The target, a polysaccharide deacetylase family protein from Bacteroidota, had this sequence: MKTGIEKQIFLTFDDGPTPEITTQVLLLLKEFQVKATFFCLGKNVETHPEIFREIIEQGHVAGNHTYSHPNGWKTSDKIYLDDIDKASQFIKSKLFRPPYGKISPLQWLYLRKKYRIALWTCLSKDYSEKLSNNKIFSRIVKATHPGAIIVFHDSKKAWQKLKNVLPEYLEYLKSENYKCLPLKND

The starting design was a 65-residue minibinder: MSLREIIKKYFEEMLEAFKESENPQEKKMLARLMKQFLKKYPEYFGDEAEELLELLEEFEDEDDQ

Predicted complex (target, then binder):
Amino acid sequence: MKTGIEKQIFLTFDDGPTPEITTQVLLLLKEFQVKATFFCLGKNVETHPEIFREIIEQGHVAGNHTYSHPNGWKTSDKIYLDDIDKASQFIKSKLFRPPYGKISPLQWLYLRKKYRIALWTCLSKDYSEKLSNNKIFSRIVKATHPGAIIVFHDSKKAWQKLKNVLPEYLEYLKSENYKCLPLKND
Amino acid sequence: MSLREIIKKYFEEMLEAFKESENPQEKKMLARLMKQFLKKYPEYFGDEAEELLELLEEFEDEDDQ
Repeated sequence: MKTGIEKQIFLTFDDGPTPEITTQVLLLLKEFQVKATFFCLGKNVETHPEIFREIIEQGHVAGNHTYSHPNGWKTSDKIYLDDIDKASQFIKSKLFRPPYGKISPLQWLYLRKKYRIALWTCLSKDYSEKLSNNKIFSRIVKATHPGAIIVFHDSKKAWQKLKNVLPEYLEYLKSENYKCLPLKND
Repeated sequence: MSLREIIKKYFEEMLEAFKESENPQEKKMLARLMKQFLKKYPEYFGDEAEELLELLEEFEDEDDQ
């Protein structure tokens, strides 16, 4: 049994890097002196290698989020796995997160031999057009506990919610003495 | 190794990962994967299939994207 309870939380960002948006997220994380994990699309890293380099140089961790964001339930196992291998040319990481959290049994069996498959404890829904900023904030606050893994998206679709919610959430985590760490990449 | 032995070996790997996981979403994902094997190859698991399906029902997916 571990002694004490450490207040650690893992903030994760899917679908980047995205010009301006990922850069603003990085600036905010730096201002709060926190580290996070970015599950990047290979196509976006290929197009924006300079932003990807900033993620790594600022001490964050990157993970493989496929090259083109295929749905594992709607894509043949070979095409799905080839897409991930293509992304690995741009993203050197032991971390993988399946788009939509959707993976087939054979995809899982193959991928677990090469990757630590990282799901989450809370999906923020920062991409939602239905949820207000306050409802998204309340959702992630209710899901906050030691060891939580929260999913955000550094994408155009999520930015209007993310830009307002993330600063408030970082203030909340600071007030609650949470340490924000990247997922282990080993 | 027979197909039956391969499928049961793969199922055991999923079950071990399931038991070791402390992440509710990961447990739900693994439960879904194991249910797919049990439903696709019921003859490989025999009477165990119904017992395992009952245990895995506690980890039902809620479709909340």

The site centred on a target helix bearing P105, L106, W108, L109 and R112, flanked by loop residues W73, I103, S104, L119 and W120. The binder met it with its first two helices and the loop between them. All structures and binding effects here were computed from models, and none was measured.

The first variant, E13G/F37I, changed the binder's E13 in helix 1, which formed a salt bridge with the target's R112, and F37 in helix 2, which rested on P105. Grafting the pair onto the starting design loosened its predicted grip, and no reliable pose emerged. Glycine cannot form a salt bridge and tends to destabilize helices, but F37I may also have contributed.

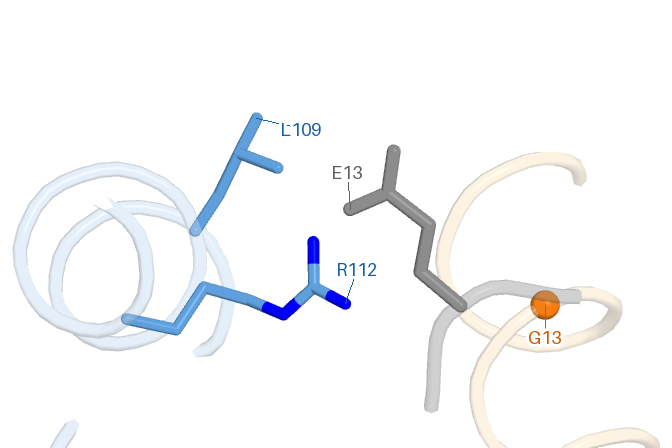
E13G near the target's L109 and R112, with the old side chain in gray, the new one in orange and target residues in blue. In every panel, a dashed line is a polar contact in that particular model; the text follows the consensus of the predictions, so the two can differ.

M14I altered a helix 1 methionine that lay against the target's P105, W108 and L109. This substitution strengthened predicted binding, and the variant became the working design. Isoleucine kept the position nonpolar but touched only W108, so the contacts did not explain the gain.

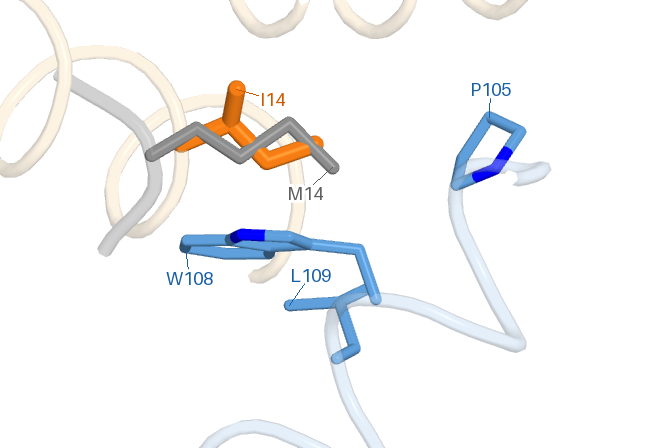
M14I with the target's P105, W108 and L109.

Y10M/L33V replaced Y10 in helix 1, which touched the target's L106 and L109, and L33 in helix 2, which covered I103, S104, P105 and W108. The variant roughly matched the working design in predicted binding and was not kept. M10 retained L109 and V33 retained I103 and P105, while the binder's M29 lost W108 and its F37 lost L109. Smaller nonpolar side chains apparently sufficed at both positions.

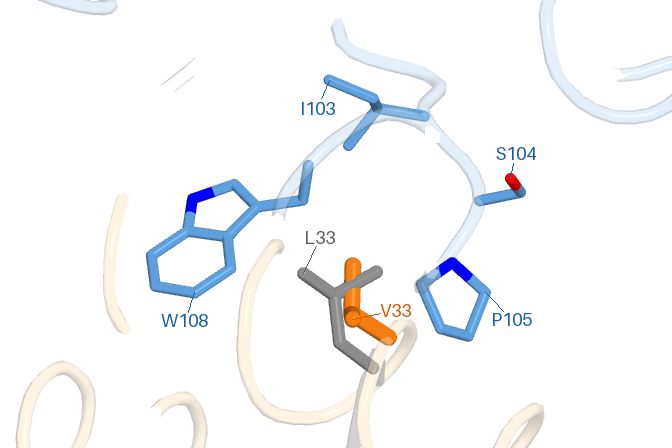
L33V with the target's I103, S104, P105 and W108.

E13L/I14Q changed the glutamate paired with the target's R112 and the isoleucine against W108. Adding these substitutions greatly loosened the modelled grip, leaving the binder without a dependable placement. Leucine removed a charge beside an arginine, and glutamine brought a polar amide to a nonpolar surface; either could have been responsible.

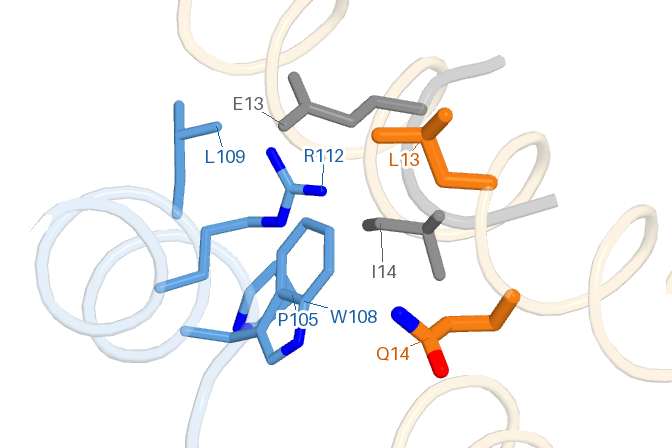
E13L/I14Q with the target's P105, W108, L109 and R112.

E13R/L30F again changed the partner of the target's R112, along with a helix 2 leucine that leaned on W108. Predicted binding weakened sharply, and the pose was uncertain. An arginine facing R112 would be expected to repel it, though the larger phenylalanine might also have crowded W108.

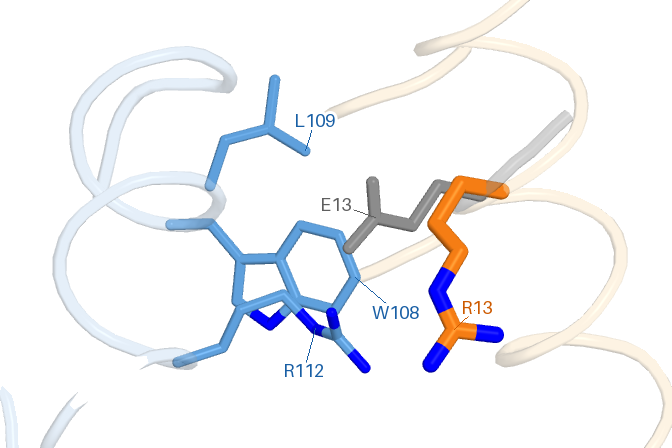
E13R with the target's W108, L109 and R112.

N23T/L33G replaced the loop asparagine, hydrogen-bonded to the backbone of the target's W120, and the leucine spanning I103, S104, P105 and W108. The working design was predicted to be much the better binder, and the variant could not be placed with confidence. Glycine probably left a cavity in the middle of the interface, although its effect could not be separated from the threonine's.

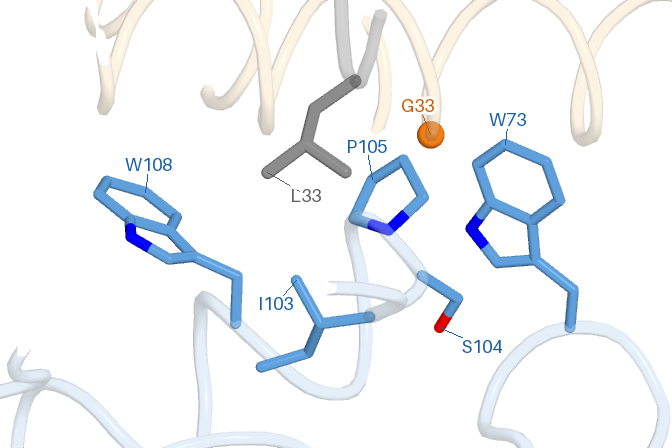
L33G with the target's W73, I103, S104, P105 and W108.

I14V/N23D/R32H/F37I changed residues that touched, respectively, the target's W108, the W120 backbone, W73, and P105 with L109. Grafting on all four greatly weakened the predicted hold and gave no trustworthy pose. Shorter side chains at 14, 32 and 37 may have thinned the packing, but no single cause could be assigned.

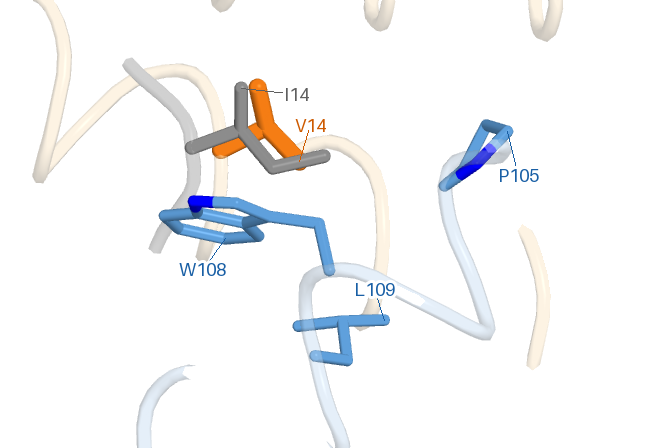
I14V with the target's P105, W108 and L109.

I14M/A17Y/Q25E/L33Q altered I14, A17 and L33, all in contact with the target's W108, and Q25 in helix 2, which lay on W120. The set weakened computed binding severely, and no convincing complex formed. Methionine had already been accommodated at 14 in the starting design, so the likelier suspects included a bulky ring at 17 and a polar group at 33.

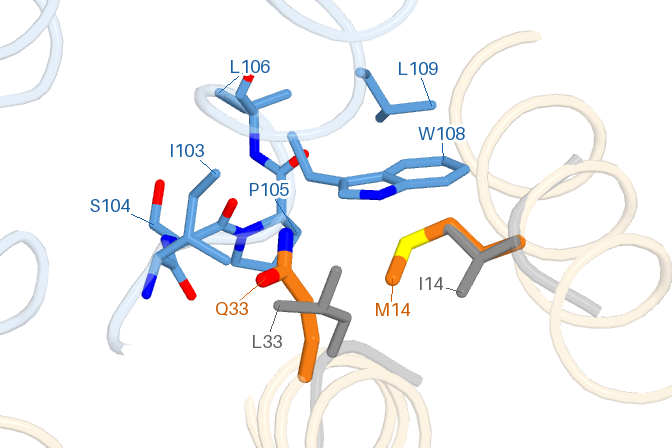
L33Q and I14M, with the variant laid onto the earlier design's pose, beside the target's I103, S104, P105, L106, W108 and L109.

N23M/Q36M replaced the asparagine bonded to the target's W120 backbone and a helix 2 glutamine resting on P105. With both in place, the variant was predicted to outperform the working design, and it took over that role. M23 lay against L119 and W120, and M36 reached W73 as well as P105, while the binder's E13 lost some packing against R112. Flexible nonpolar side chains seemed to suit these greasy flanks well enough to offset the lost hydrogen bond, though the credit belonged to the pair.

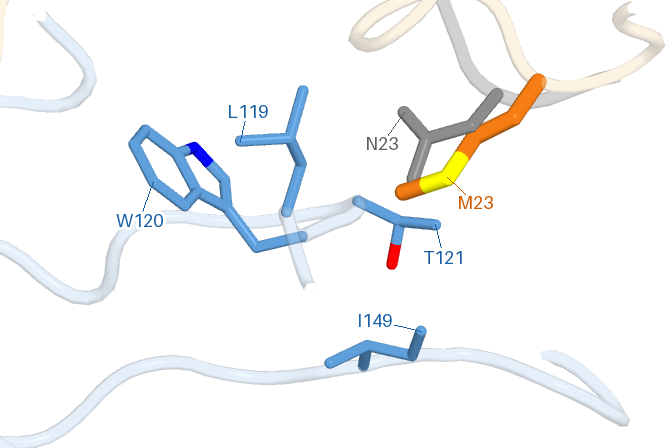
N23M with the target's L119, W120, T121 and I149.

Y10Q/Q25F/L30Q/L33R changed Y10 on the target's L106 and L109, Q25 on L119 and W120, and the two leucines against W108. Introducing them loosened the predicted grip drastically, and the pose became unreliable. Three of the substitutions put polar or charged groups on the hydrophobic face, where they would probably have shed water without finding new partners.

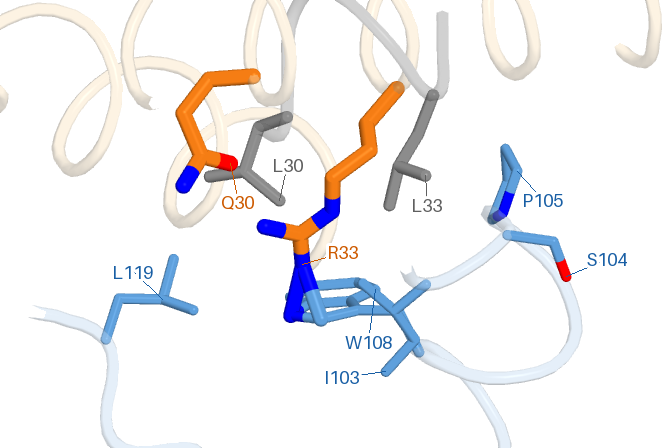
L33R and L30Q with the target's I103, S104, P105, W108 and L119.

R32E reversed the charge of a helix 2 residue lying against the target's W73. It left predicted binding about as it was and was not adopted. Glutamate still touched W73, which suggested that this contact depended little on a positive charge.

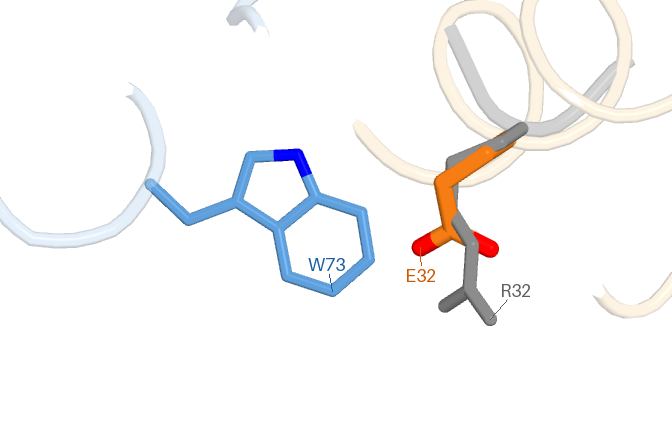
R32E with the target's W73.

M29Y/D64W replaced M29 in helix 2, which contacted the target's I103, W108 and L119, and D64 in helix 3, which only grazed L123. The working design was expected to bind far better than this variant. W64 reached Y100, G101, L119 and W120, and the binder's F37 gained L106. However, Y29 lost W108, M23 lost L119 and W120, and L33 lost S104. The tryptophan may have displaced M23 from its patch, or the tyrosine hydroxyl may have been poorly accommodated.

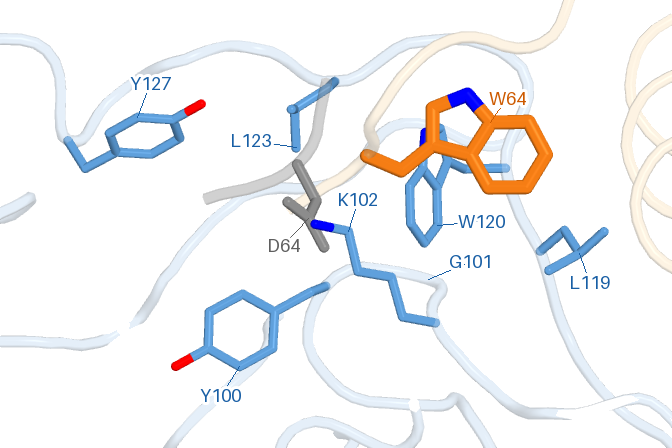
D64W with the target's Y100, G101, K102, L119, W120, L123 and Y127.

M36Y/Q65S changed the methionine on the target's W73 and P105 and the terminal glutamine on Y127. Grafting them on left the modelled grip essentially unchanged, and the working design stayed. Y36 kept P105 but not W73, S65 merely brushed L123 and Y127, and the binder's I14 lost L109. Those lost contacts were apparently dispensable.

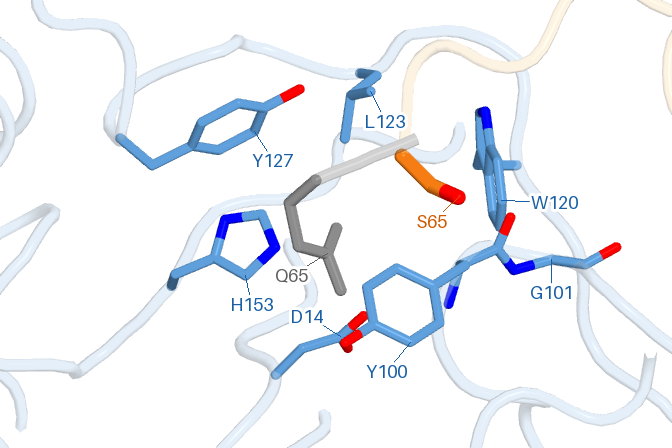
Q65S with the target's D14, Y100, G101, W120, L123, Y127 and H153.

L3K/I14M/M29F/A31L changed I14, then touching the target's W108 and L109, and M29, on I103, W108 and L119; L3 and A31 had no consistent target contact. Together the substitutions strengthened predicted binding, and all were carried forward. F29 kept the methionine's partners, M14 touched P105 and W108, and K3 and L31 remained off the interface. The binder's E13 regained packing on R112 and its E26 met L119, while L33 lost I103 and S104. A rigid phenyl ring may have filled the space at 29 better, but no variant tested it alone.

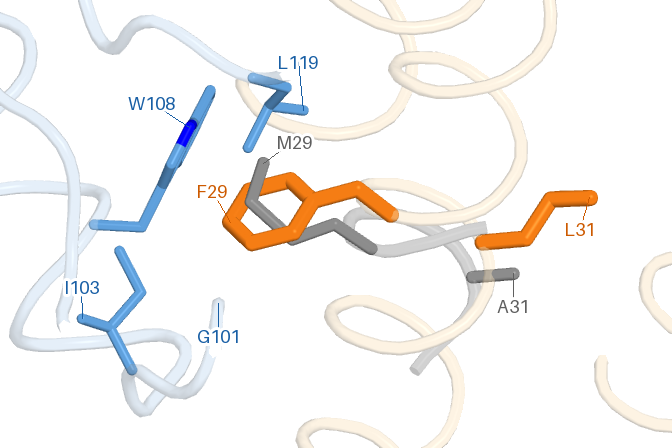
M29F and A31L with the target's G101, I103, W108 and L119.

A17W replaced the helix 1 alanine that sat against the target's W108. The working design was predicted to be the better binder by a wide margin, and the variant found no settled pose. Here the effect belonged to one substitution. The helix probably passed too close to W108 to admit a large ring, which would also fit the earlier variant containing A17Y.

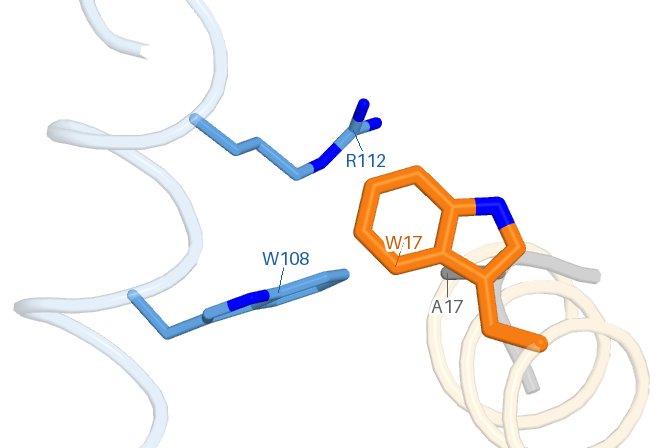
A17W with the target's W108 and R112.

M14I/K19E changed the methionine on the target's P105 and W108 and a helix 1 lysine with no lasting target contact. Adding the pair barely altered the predicted hold, so it was set aside. I14 touched W108 and L109, E19 stayed clear, and the binder's Y10 lost L106. Isoleucine's earlier advantage did not recur, suggesting that it depended on the surrounding residues.

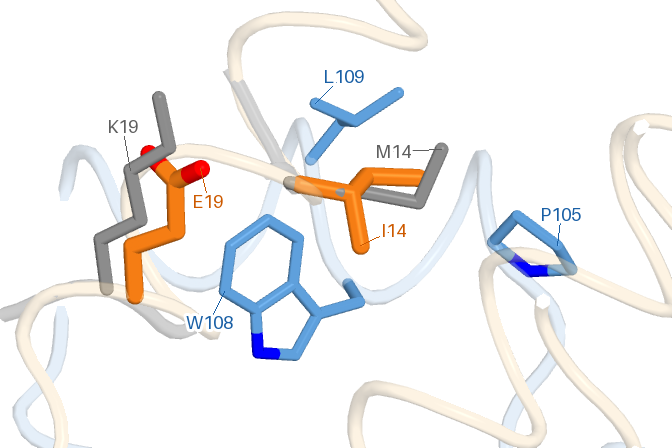
M14I and K19E with the target's P105, W108 and L109.

Y10W/A17P/E22M/F29Y altered Y10 on the target's L106 and L109, A17 on W108, and F29 on I103, W108 and L119, plus the loop residue E22, which had no regular partner. These substitutions greatly weakened computed binding and left the pose in doubt. Proline could well have kinked helix 1, although the other changes may have added to the loss.

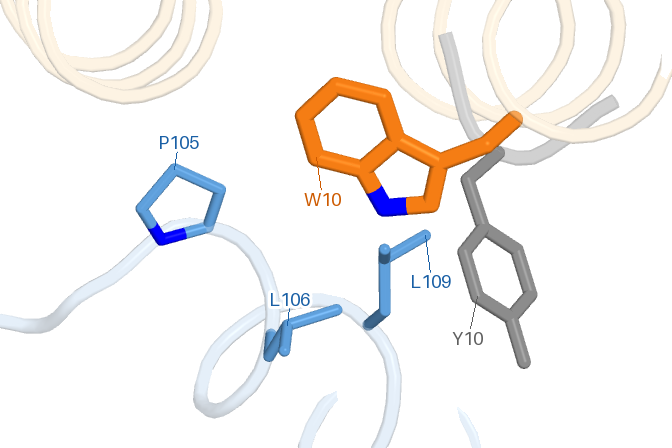
Y10W, with the variant laid onto the earlier design's pose, beside the target's P105, L106 and L109.

E22Y changed that same loop glutamate on its own. The variant was predicted to match the working design, more or less, and was not kept. Tyrosine made no persistent target contact either, which probably explained why it mattered so little.

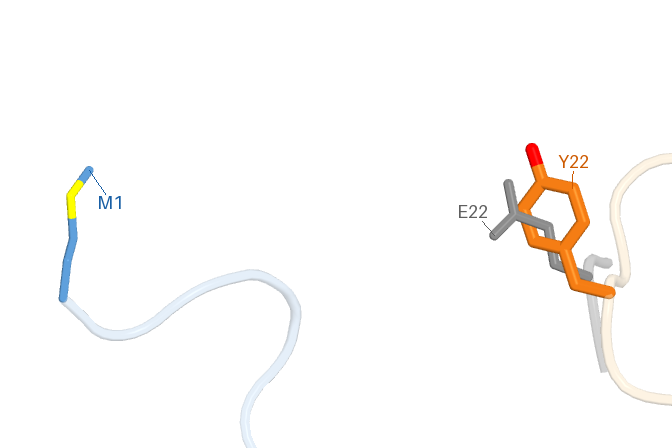
E22Y with the target's M1.

The best design overall was therefore the one produced by L3K/I14M/M29F/A31L: MSKREIIKKYFEEMLEAFKESEMPQEKKFLLRLMKMFLKKYPEYFGDEAEELLELLEEFEDEDDQ

It differed from the start by L3K/N23M/M29F/A31L/Q36M, since position 14 had returned to methionine. It was predicted to bind far better than the starting design, and its interface was modelled with confidence.

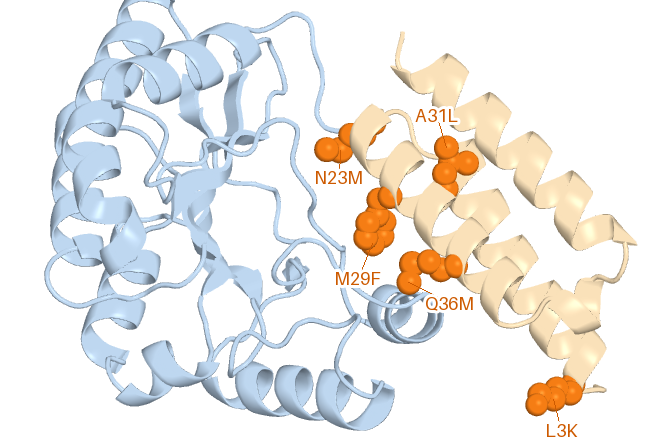
The whole final complex, with the target in pale blue, the binder in pale orange and the side chains that differ from the start as orange spheres.

The predictions favored a closely fitted nonpolar surface around the target's P105 and W108. On the binder, that meant methionine or isoleucine at 14, a small alanine at 17, phenylalanine at 29, leucine at 30, and leucine or possibly valine at 33. Y10 and F37 extended this face, and methionines at 23 and 36 covered the flanks at the target's L119 and W120 and at W73. Glutamate at 13 supplied the salt bridge to R112; every variant lacking it fared worse, though each carried another substitution. Position 32 accepted either charge, and position 22 tolerated tyrosine.

The clearest thing the predictions argued against was bulk at 17. On the weaker evidence of combined substitutions, they also disfavored polar or charged side chains at 14, 30 and 33, glycine or proline in the contacting helices, tyrosine at 29, and a tryptophan at 64 competing for the patch that M23 covered.